# Designing an antibody Fv against a Eubacteriales N-acetyltransferase

The target is an N-acetyltransferase from Eubacteriales: MIRKLNENEINRVMKIWKEATIKAHDFIPEKYWIENYSIVKEEYIPKSETYVYLEESDIKGFISVINGEYIGALFIDVSCQGKGIGRKLIDYVRNIYNKLSLSVYKDNENAVNFYKKIGFQVKCEKIDKQTHKFEYIMVDKIL

The starting Fv, with its heavy chain (HC) and light chain (LC) each numbered sequentially: VH: QVQLQQSDAELVKPGASVKISCKASGYTYIEDYFHWAKQKPEQGLEWIGYITPGLGITKYNEKFKGKATLTADKSSSTAYMQLNSLTSEDSAVYFCKREDDDHWGQGTTLTVSS VL: DIQMTQSPASLSVSVGETVTITCRASENLIFFLAWYQQKQGKSPQLLVYAASFLADGVPSRFSGSGSGTQYSLKINSLQSEDFGSYYCQHDFPHRWTFGGGTRLEIK

In silico complex, binder last:
């Protein structure tokens, strides 16, 4: 079941975000993500439309879309990864929005491969000078 | 590299408001951070805040809350800074910089004089 | 709020000398520190980012180092074009704090 996030559920998605992003980005110091926690919680989530995937009334993943065009976050509870939840969340927002794009670190090979497999294409690459890591800018080819 | 073009120098009276622009040329990304900084004559740099024109996210140095208002036009890749209730303490050069660029805008000199 | 203390505030040196400028922070910066050079009447120019990486076109006589709460910019064999002001900057998370600056003058 997928629905919009309720405001009282923000801490649950932030726990998923923190644990999943640290696990996915072992090439970036954990403290980078810890220091970004407040801006994600206080700025990014409130400015986005966030959808949650539920199993047995428990949130197992979420996707956040900003300005109807940018996927700012897609994270699955680490205990539930590999079960197709990410694809289901992407397909849900594809039915709502037409022009989806995202950024993903090049060294996050699992995420890059996931997005390529479901139809996103690399548009360009840039360096993130804060982390000194390359990122792909990817766009949904069904646009 | 993206070039940043700032608006021309301003001479204004105390109590007025002014709006300074910073236009990026070349390719821009939805998460580009446009920062603003203030430098009084022969003094150091002070950070004012940032805006992401693609996302509309802003953050301010507490010192400049109420003094500065950051806005943007996503379609033209232009960031704006409005300074309110001007006094002589606001006379400075104001720079913009995109976070991931090496280069700053050329600066906009603001002179507040009776 | 992070406090950044840059030292010295000014320095008179001769061409050919080696100069070290320091930046001390009130908390761990995790290598998120940049160094800028500014000539009078000009915009700042990036020298070093992420504590130790030289920006494009910066001569190898410049080097950045440090970790935790203390960072340094070193200029080996000072050249006449190196005189000006130098600033350290903490730039994480997308928030900037500048040091007070170091004016480097010819002796």
């Amino acid at each position: 079941m997928i629905r919009k996030l309720n405001e009282n559920e923000i801490n649950r998605v932030m726990k998923i975000w923190k644990e999943a992003t640290i696990k996915a980005h072992d090439f970036i110091p954990e403290k980078y993500w810890i220091e970004n926690y407040s801006i994600v919680k206080e700025e990014y989530i409130p400015k986005s439309e966030t959808y949650v995937y539920l199993e047995e009334s428990d949130i197992k993943g979420f996707i956040s879309v900003i300005n109807g065009e940018y996927i700012g976050a897609l994270f699955i509870d680490v205990s539930c990864q590999g079960k197709g939840i990410g694809r289901k969340l992407i397909d849900y927002v594809r039915n709502i929005y037409n022009k989806l794009s995202l950024s993903v670190y090049k060294d996050n090979e699992n995420a890059v491969n996931f997005y390529k497999k479901i139809g996103f294409q690399v548009k360009c690459e840039k360096i993130d000078k804060q982390t000194h890591k390359f990122e792909y800018i990817m766009v949904d080819k069904i646009l | 590299q993206v070039q940043l073009q700032q608006s021309d120098a301003e001479l204004v009276k105390p109590g007025a408001s002014v709006k300074i622009s910073c236009k990026a040329s070349g390719y821009t990304y939805i998460e580009d951070y446009f920062h603003w900084a203030k430098q009084k004559p022969e003094q150091g740099l002070e950070w004012i805040g940032y805006i992401t024109p693609g996302l509309g996210i802003t953050k301010y140095n507490e010192k400049f809350k109420g003094k500065a208002t950051l806005t943007a036009d996503k379609s033209s890749s232009t960031a704006y800074m409005q300074l309110n209730s001007l006094t002589s303490e606001d006379s400075a050069v104001y720079f913009c910089k995109r976070e991931d660029d090496d280069h700053w805008g050329q600066g906009t000199t603001l002179t507040v004089s009776s | 709020d992070i406090q950044m203390t840059q030292s010295p505030a000014s320095l008179s040196v001769s061409v050919g000398e080696t100069v070290t400028i320091t930046c001390r922070a009130s908390e761990n910066l995790i290598f998120f520190l940049a160094w800028y050079q500014q000539k009078q009447g000009k915009s700042p120019q990036l020298l070093v980012y992420a504590a130790s990486f030289l920006a494009d076109g910066v001569p190898s006589r410049f080097s950045g180092s440090g970790s935790g709460t203390q960072y340094s910019l070193k200029i080996n064999s000072l050249q006449s074009e190196d005189f000006g002001s130098y600033y350290c900057q903490h730039d994480f998370p997308h928030r900037w704090t500048f040091g007070g600056g170091t004016r480097l003058e010819i002796k």

All structures and binding effects described here are computed, not measured.

## 1. HC leucine 55 to glutamine

What happens when this CDR-H2 position turns polar? The mutant is predicted to bind more weakly than the parent, the best design so far, and is set aside. HC Leu55 packs against target Tyr44 and Ile66, whereas the glutamine version has no reliable modelled pose. An amide is probably a poor partner for these aromatic and aliphatic side chains.

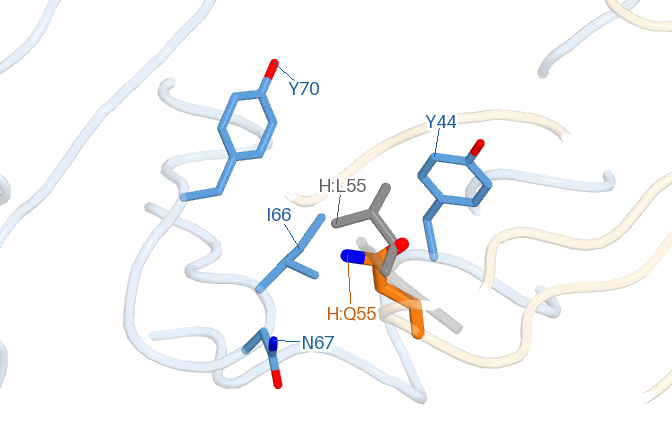
HC leucine 55 to glutamine with target Tyr44, Ile66, Asn67 and Tyr70, showing the old side chain in gray, the new one in orange and target residues in blue. Throughout, dashed lines are the polar contacts of just the one model drawn; some don't hold up in repeat predictions, and the text doesn't count them.

## 2. LC phenylalanine 53 to leucine

Does CDR-L2 need a ring here? Predicted binding is about the same with leucine, so the parent stays. LC Phe53 rests on target His132, while leucine finds no lasting contact. LC Ala50 now meets that histidine, and this or other shifts across the interface may offset the loss.

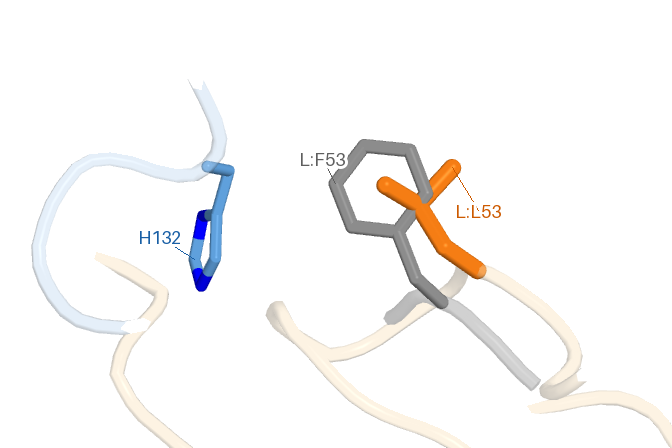
LC leucine replacing phenylalanine 53, with target His132.

## 3. HC tyrosine 29 to phenylalanine

How does removing a hydroxyl from CDR-H1 affect the design? The modelled interaction gets stronger, and this mutant becomes the parent. Both rings pack against target Cys124, Lys126 and Ile137, so the contacts alone do not explain the gain. Possibly this largely nonpolar patch offers little in return for stripping water from a hydroxyl.

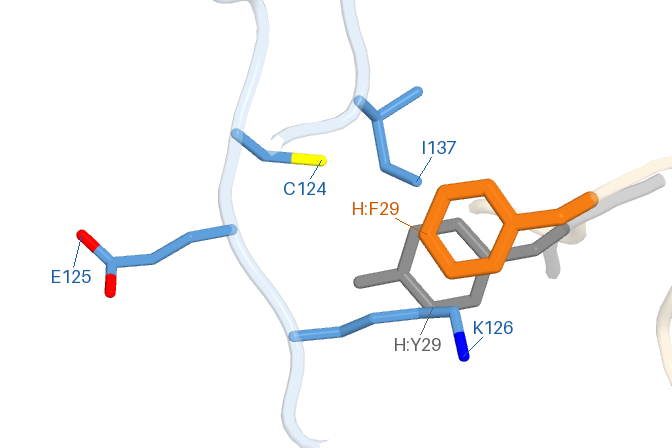
HC tyrosine 29 to phenylalanine beside target Cys124, Glu125, Lys126 and Ile137.

## 4. HC aspartate 100 to arginine

What does reversing this CDR-H3 charge do? It is predicted to weaken binding greatly and is not kept. HC Asp100 forms a salt bridge with target Lys126 and backbone-mediated hydrogen bonds with target Lys129, although it also lies near the like-charged target Asp128. The arginine mutant cannot be placed with confidence. A long, positive side chain near these lysines probably costs more than it could gain from Asp128.

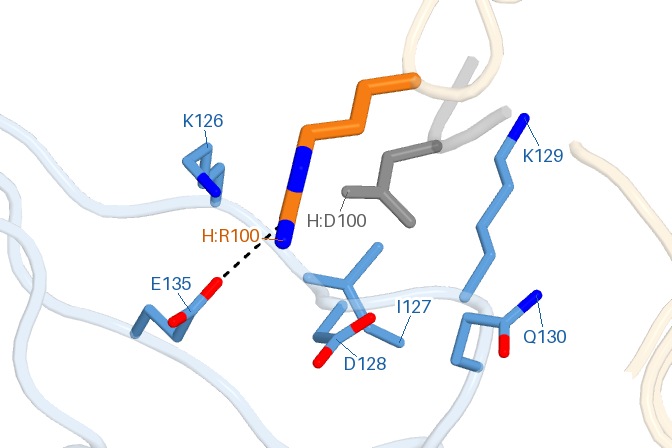
HC aspartate 100 to arginine with target residues Lys126 through Gln130 and Glu135.

## 5. HC glutamate 31 to glycine

What follows from removing this CDR-H1 side chain? The mutant underperforms in silico, and the parent is retained. HC Glu31 lies against target Tyr44 and Tyr70 and hydrogen-bonds to the latter, while glycine keeps no consistent contact. HC Phe29 picks up Tyr70 but loses target Cys124. In this parent, the glutamate's hydrogen bond and packing seem to be worth having.

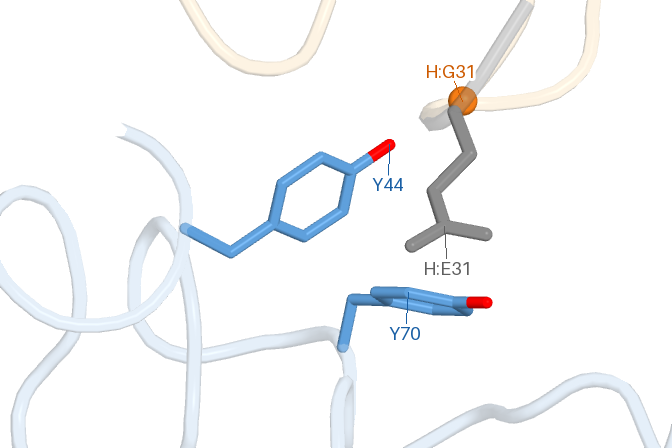
HC glutamate 31 to glycine near target Tyr44 and Tyr70.

## 6. HC glutamate 99 to glutamine

How does an amide compare with an acid at this CDR-H3 position? The mutant is predicted to bind much more tightly and becomes the parent. HC Glu99 packs against target Gln130, yet glutamine only grazes target Lys129 and Gln130. Meanwhile LC His94 leaves Gln130, hydrogen-bonds to target Asn36 and packs on target Ile39, and HC Ile30 loses target Glu69. The benefit may be indirect, arising from this rearrangement or from reduced charge in a very acidic loop.

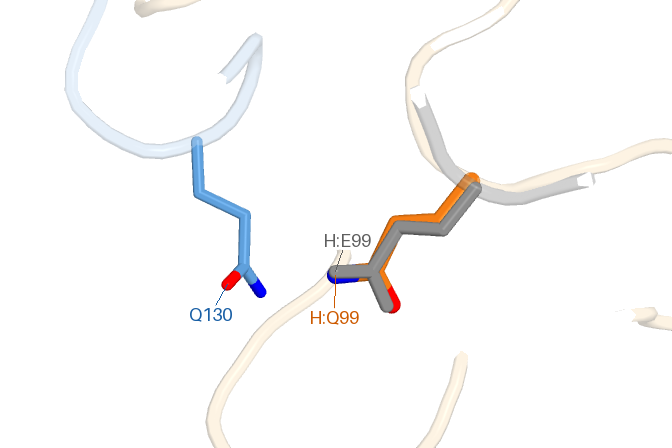
HC glutamate 99 to glutamine next to target Gln130.

## 7. LC isoleucine 30 to aspartate

What does a negative charge do in CDR-L1? It is predicted to strengthen binding, and the mutation is carried forward. LC Ile30 simply packs against target Lys31, whereas aspartate both packs against it and forms a salt bridge. Pairing with the lysine's charged tip is the likely benefit, though some HC contacts also shift.

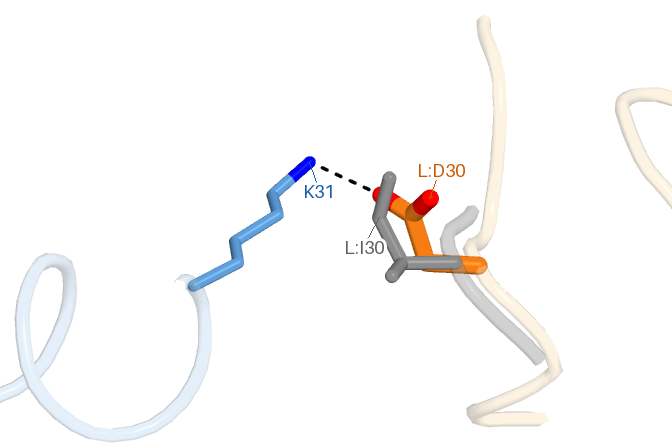
LC isoleucine 30 to aspartate alongside target Lys31.

## 8. HC aspartate 102 to glutamate

Does the length of this CDR-H3 acid matter? The modelled interaction is essentially unchanged, and the parent stands. HC Asp102 makes a salt bridge with target Lys129, which the longer glutamate only brushes. That particular bridge may contribute little, or the retained negative charge may be enough.

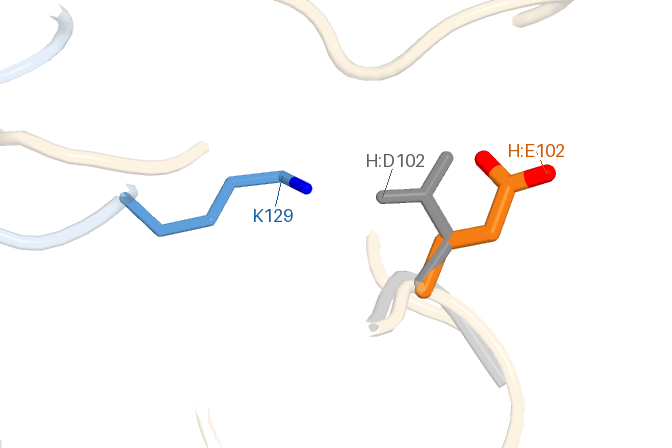
HC aspartate 102 to glutamate with target Lys129.

## 9. LC phenylalanine 53 to methionine

How does a flexible side chain fare at this CDR-L2 position? The modelled interaction gets weaker, so phenylalanine stays. Both residues pack against target His132. Since leucine gives up that contact with no predicted penalty in trial 2, the contacts do not account for this result.

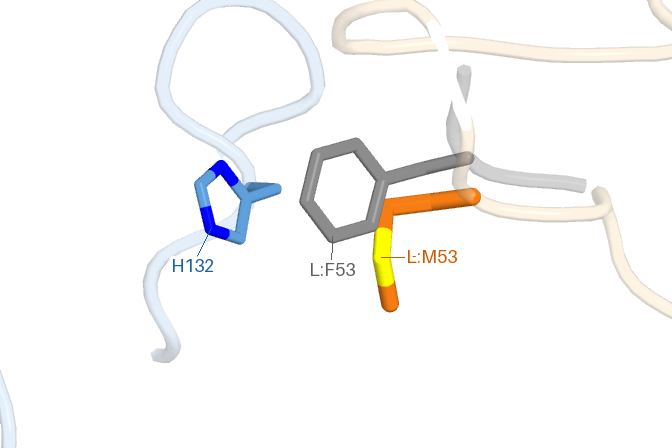
LC methionine replacing phenylalanine 53, with target His132.

## 10. HC isoleucine 57 to phenylalanine

What happens when a ring replaces this branched CDR-H2 residue? The mutant is predicted to bind far more weakly and is dropped. HC Ile57 sits against target Glu43 and Tyr44. Phenylalanine loses Tyr44 and instead meets target Ser38, Ile39, Glu42 and Glu43, while HC Ile30 comes away from target Ile66, Asn67 and Glu69. The bulkier ring appears to push the Fv into a different pose, and new contacts elsewhere do not compensate.

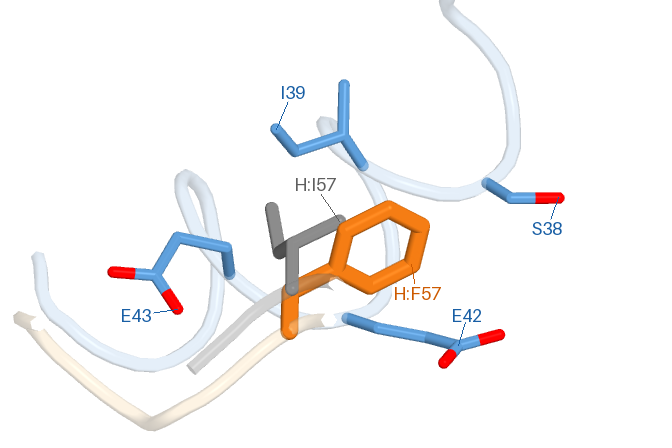
HC isoleucine 57 to phenylalanine with target Ser38, Ile39, Glu42 and Glu43, the old binder being overlaid on the new pose.

## 11. LC phenylalanine 92 to glycine

What is the effect of taking this ring out of CDR-L3? The mutant underperforms by a wide margin in silico and is discarded. LC Phe92 packs against target Tyr32 and Glu35 on a helix, whereas glycine offers only a backbone hydrogen bond to target Gln130. LC Asp30 also loses its packing on target Lys31. The ring probably anchors this part of the interface, and glycine may loosen the loop as well.

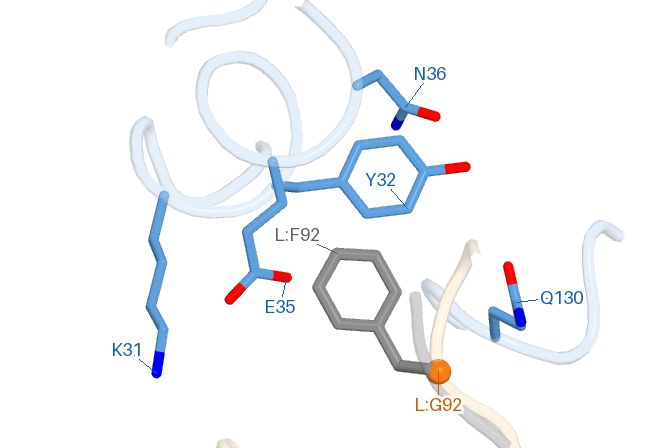
LC phenylalanine 92 to glycine with target Lys31, Tyr32, Glu35, Asn36 and Gln130.

## 12. HC aspartate 100 to proline

How does CDR-H3 respond to a rigid, uncharged residue? The modelled interaction gets much weaker, and the parent is kept. Here HC Asp100 packs against target Asp128 and Lys129 and hydrogen-bonds with Lys129. Proline makes only glancing contact with target Ile127 and Lys129, and it has neither a backbone NH nor a carboxylate. Together with trial 4, this suggests that aspartate's hydrogen bonding outweighs any repulsion from Asp128.

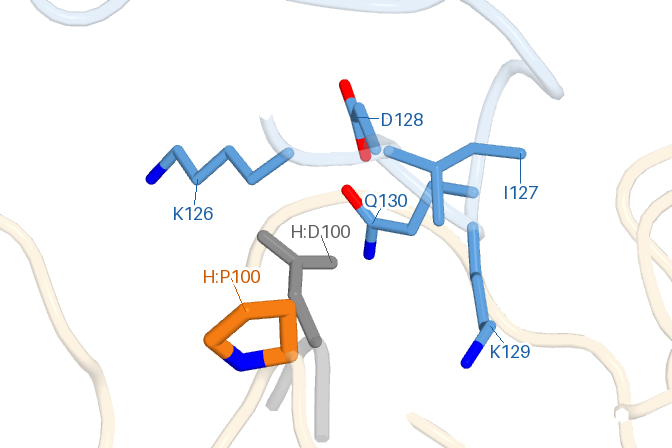
HC aspartate 100 to proline beside target residues Lys126 through Gln130.

## 13. HC glutamate 31 to glycine

What does this CDR-H1 mutation do in the current parent? Predicted binding holds about level, and the glutamate stays. HC Glu31 now merely packs against target Tyr70, without the hydrogen bond or the target Tyr44 contact seen in trial 5. Glycine again has no stable contact, but there is apparently less to lose. The same mutation can have different effects in different parents.

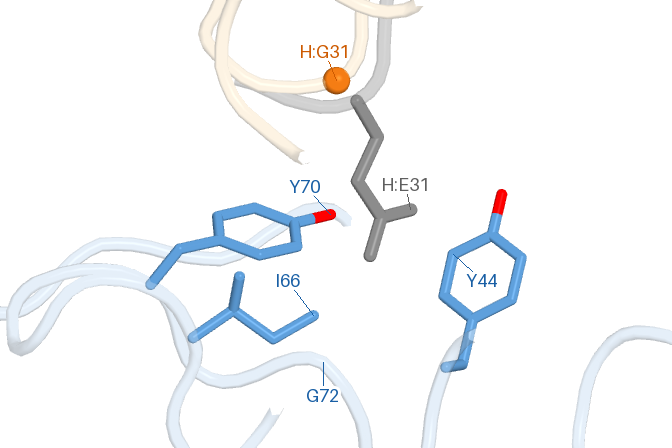
HC glutamate 31 to glycine with target Tyr44, Ile66, Tyr70 and Gly72.

## 14. HC tyrosine 50 to serine

Does shrinking this CDR-H2 residue make a difference? The mutation is predicted to weaken binding and is not adopted. HC Tyr50 only just reaches target Ile39, serine makes no persistent contact, and HC Asp100 stops packing on target Lys129. So faint a direct contact hardly explains the loss. The ring may instead support the neighboring binding loops.

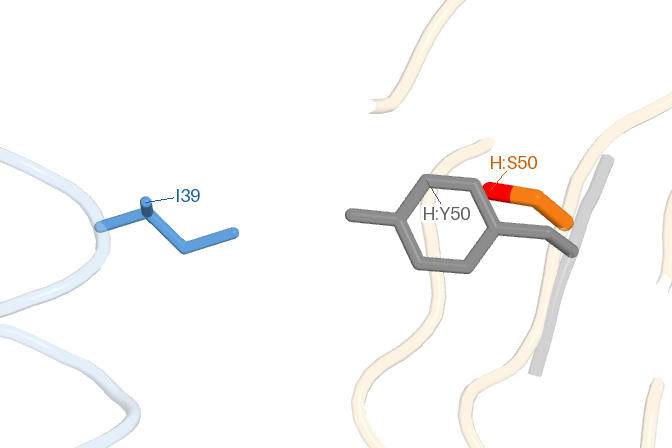
HC tyrosine 50 to serine near target Ile39.

## 15. HC leucine 55 to tryptophan

What does a larger hydrophobic residue do at this CDR-H2 site? The mutant underperforms in silico, so leucine remains. Tryptophan keeps leucine's contacts with target Tyr44 and Ile66 but trades target Lys47 for Gly72. Farther off, some contacts appear, while LC Asp91 loses its backbone hydrogen bond to target Gln130 and packing is lost at HC Asp100 and LC Asp30. Taken with trial 1, this suggests that the site prefers a nonpolar side chain of moderate size.

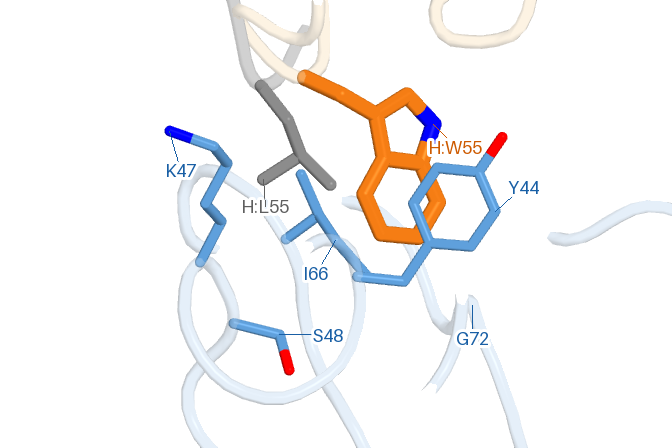
HC leucine 55 to tryptophan among target Tyr44, Lys47, Ser48, Ile66 and Gly72.

## 16. LC phenylalanine 32 to tryptophan

What comes of enlarging this CDR-L1 ring? The mutant is predicted to bind more weakly and is left behind. Both rings pack against target Tyr32 and Gln130, and tryptophan adds a hydrogen bond to the Gln130 backbone. The contacts therefore do not explain the decline, though the extra bulk may fit poorly.

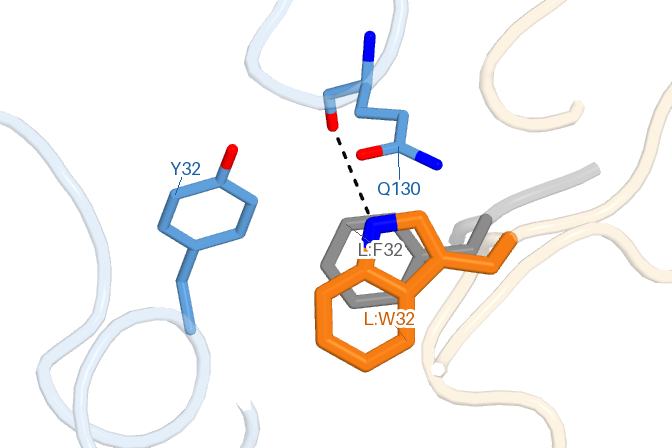
LC phenylalanine 32 to tryptophan with target Tyr32 and Gln130.

## 17. LC aspartate 30 to proline

How does proline fare at this CDR-L1 position? The modelled interaction gets weaker, and aspartate is retained. Its packing and salt bridge with target Lys31 both vanish, and proline finds no regular partner. LC Phe31 gains contacts with target Pro29 and Thr131, but HC Asp100 and LC Leu46 stop packing on target Lys129. As in trial 7, the charge pair seems valuable, although proline may also reshape the loop.

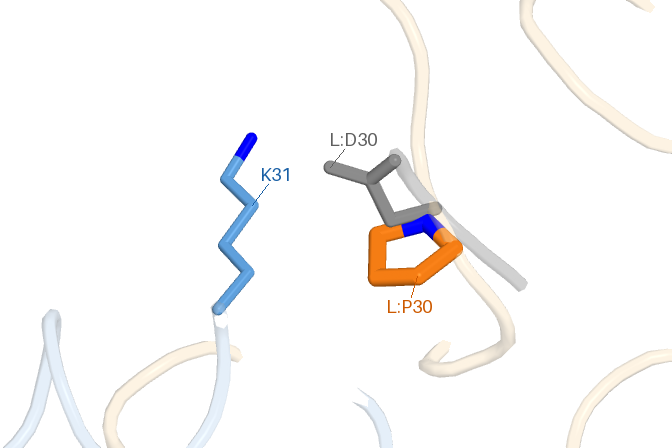
LC aspartate 30 to proline alongside target Lys31.

## The best design and what this target wants

The best design combines HC tyrosine 29 to phenylalanine, HC glutamate 99 to glutamine and LC isoleucine 30 to aspartate. It is predicted to bind far more tightly than the starting Fv, and its interface is modelled with confidence.

Its sequence is: VH: QVQLQQSDAELVKPGASVKISCKASGYTFIEDYFHWAKQKPEQGLEWIGYITPGLGITKYNEKFKGKATLTADKSSSTAYMQLNSLTSEDSAVYFCKRQDDDHWGQGTTLTVSS VL: DIQMTQSPASLSVSVGETVTITCRASENLDFFLAWYQQKQGKSPQLLVYAASFLADGVPSRFSGSGSGTQYSLKINSLQSEDFGSYYCQHDFPHRWTFGGGTRLEIK

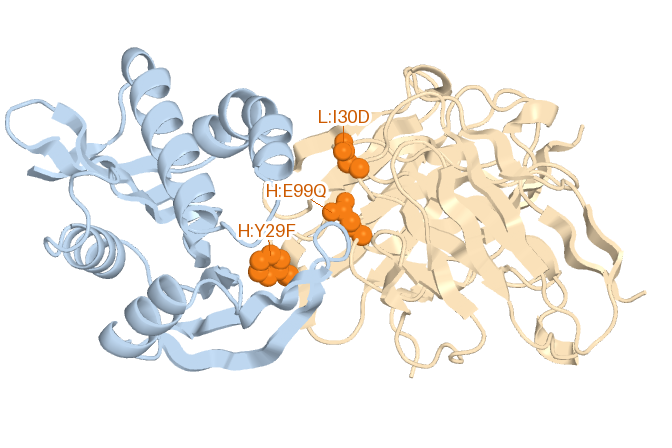
The final complex, with the target in pale blue, the binder in pale orange and side chains that differ from the start as orange spheres.

The predictions favor moderately sized nonpolar residues around target Tyr44, namely HC Leu55 and Ile57. They also favor phenylalanine at HC 29 against target Lys126 and Ile137, at LC 92 against target Tyr32 and Glu35, and at LC 32 against target Tyr32 and Gln130. HC Tyr50 is best kept despite its slight contact.

Charge preferences are local. The models favor aspartate at HC 100 for hydrogen bonds with target Lys129, and at LC 30 for a salt bridge with target Lys31, but neutral glutamine over glutamate at HC 99. There is some latitude for glutamate at HC 102, leucine at LC 53 and, depending on the parent, glycine at HC 31.

The predictions argue most strongly against arginine or proline at HC 100, phenylalanine at HC 57 and glycine at LC 92. They also disfavor glutamine or tryptophan at HC 55, tryptophan at LC 32, proline at LC 30 and methionine at LC 53.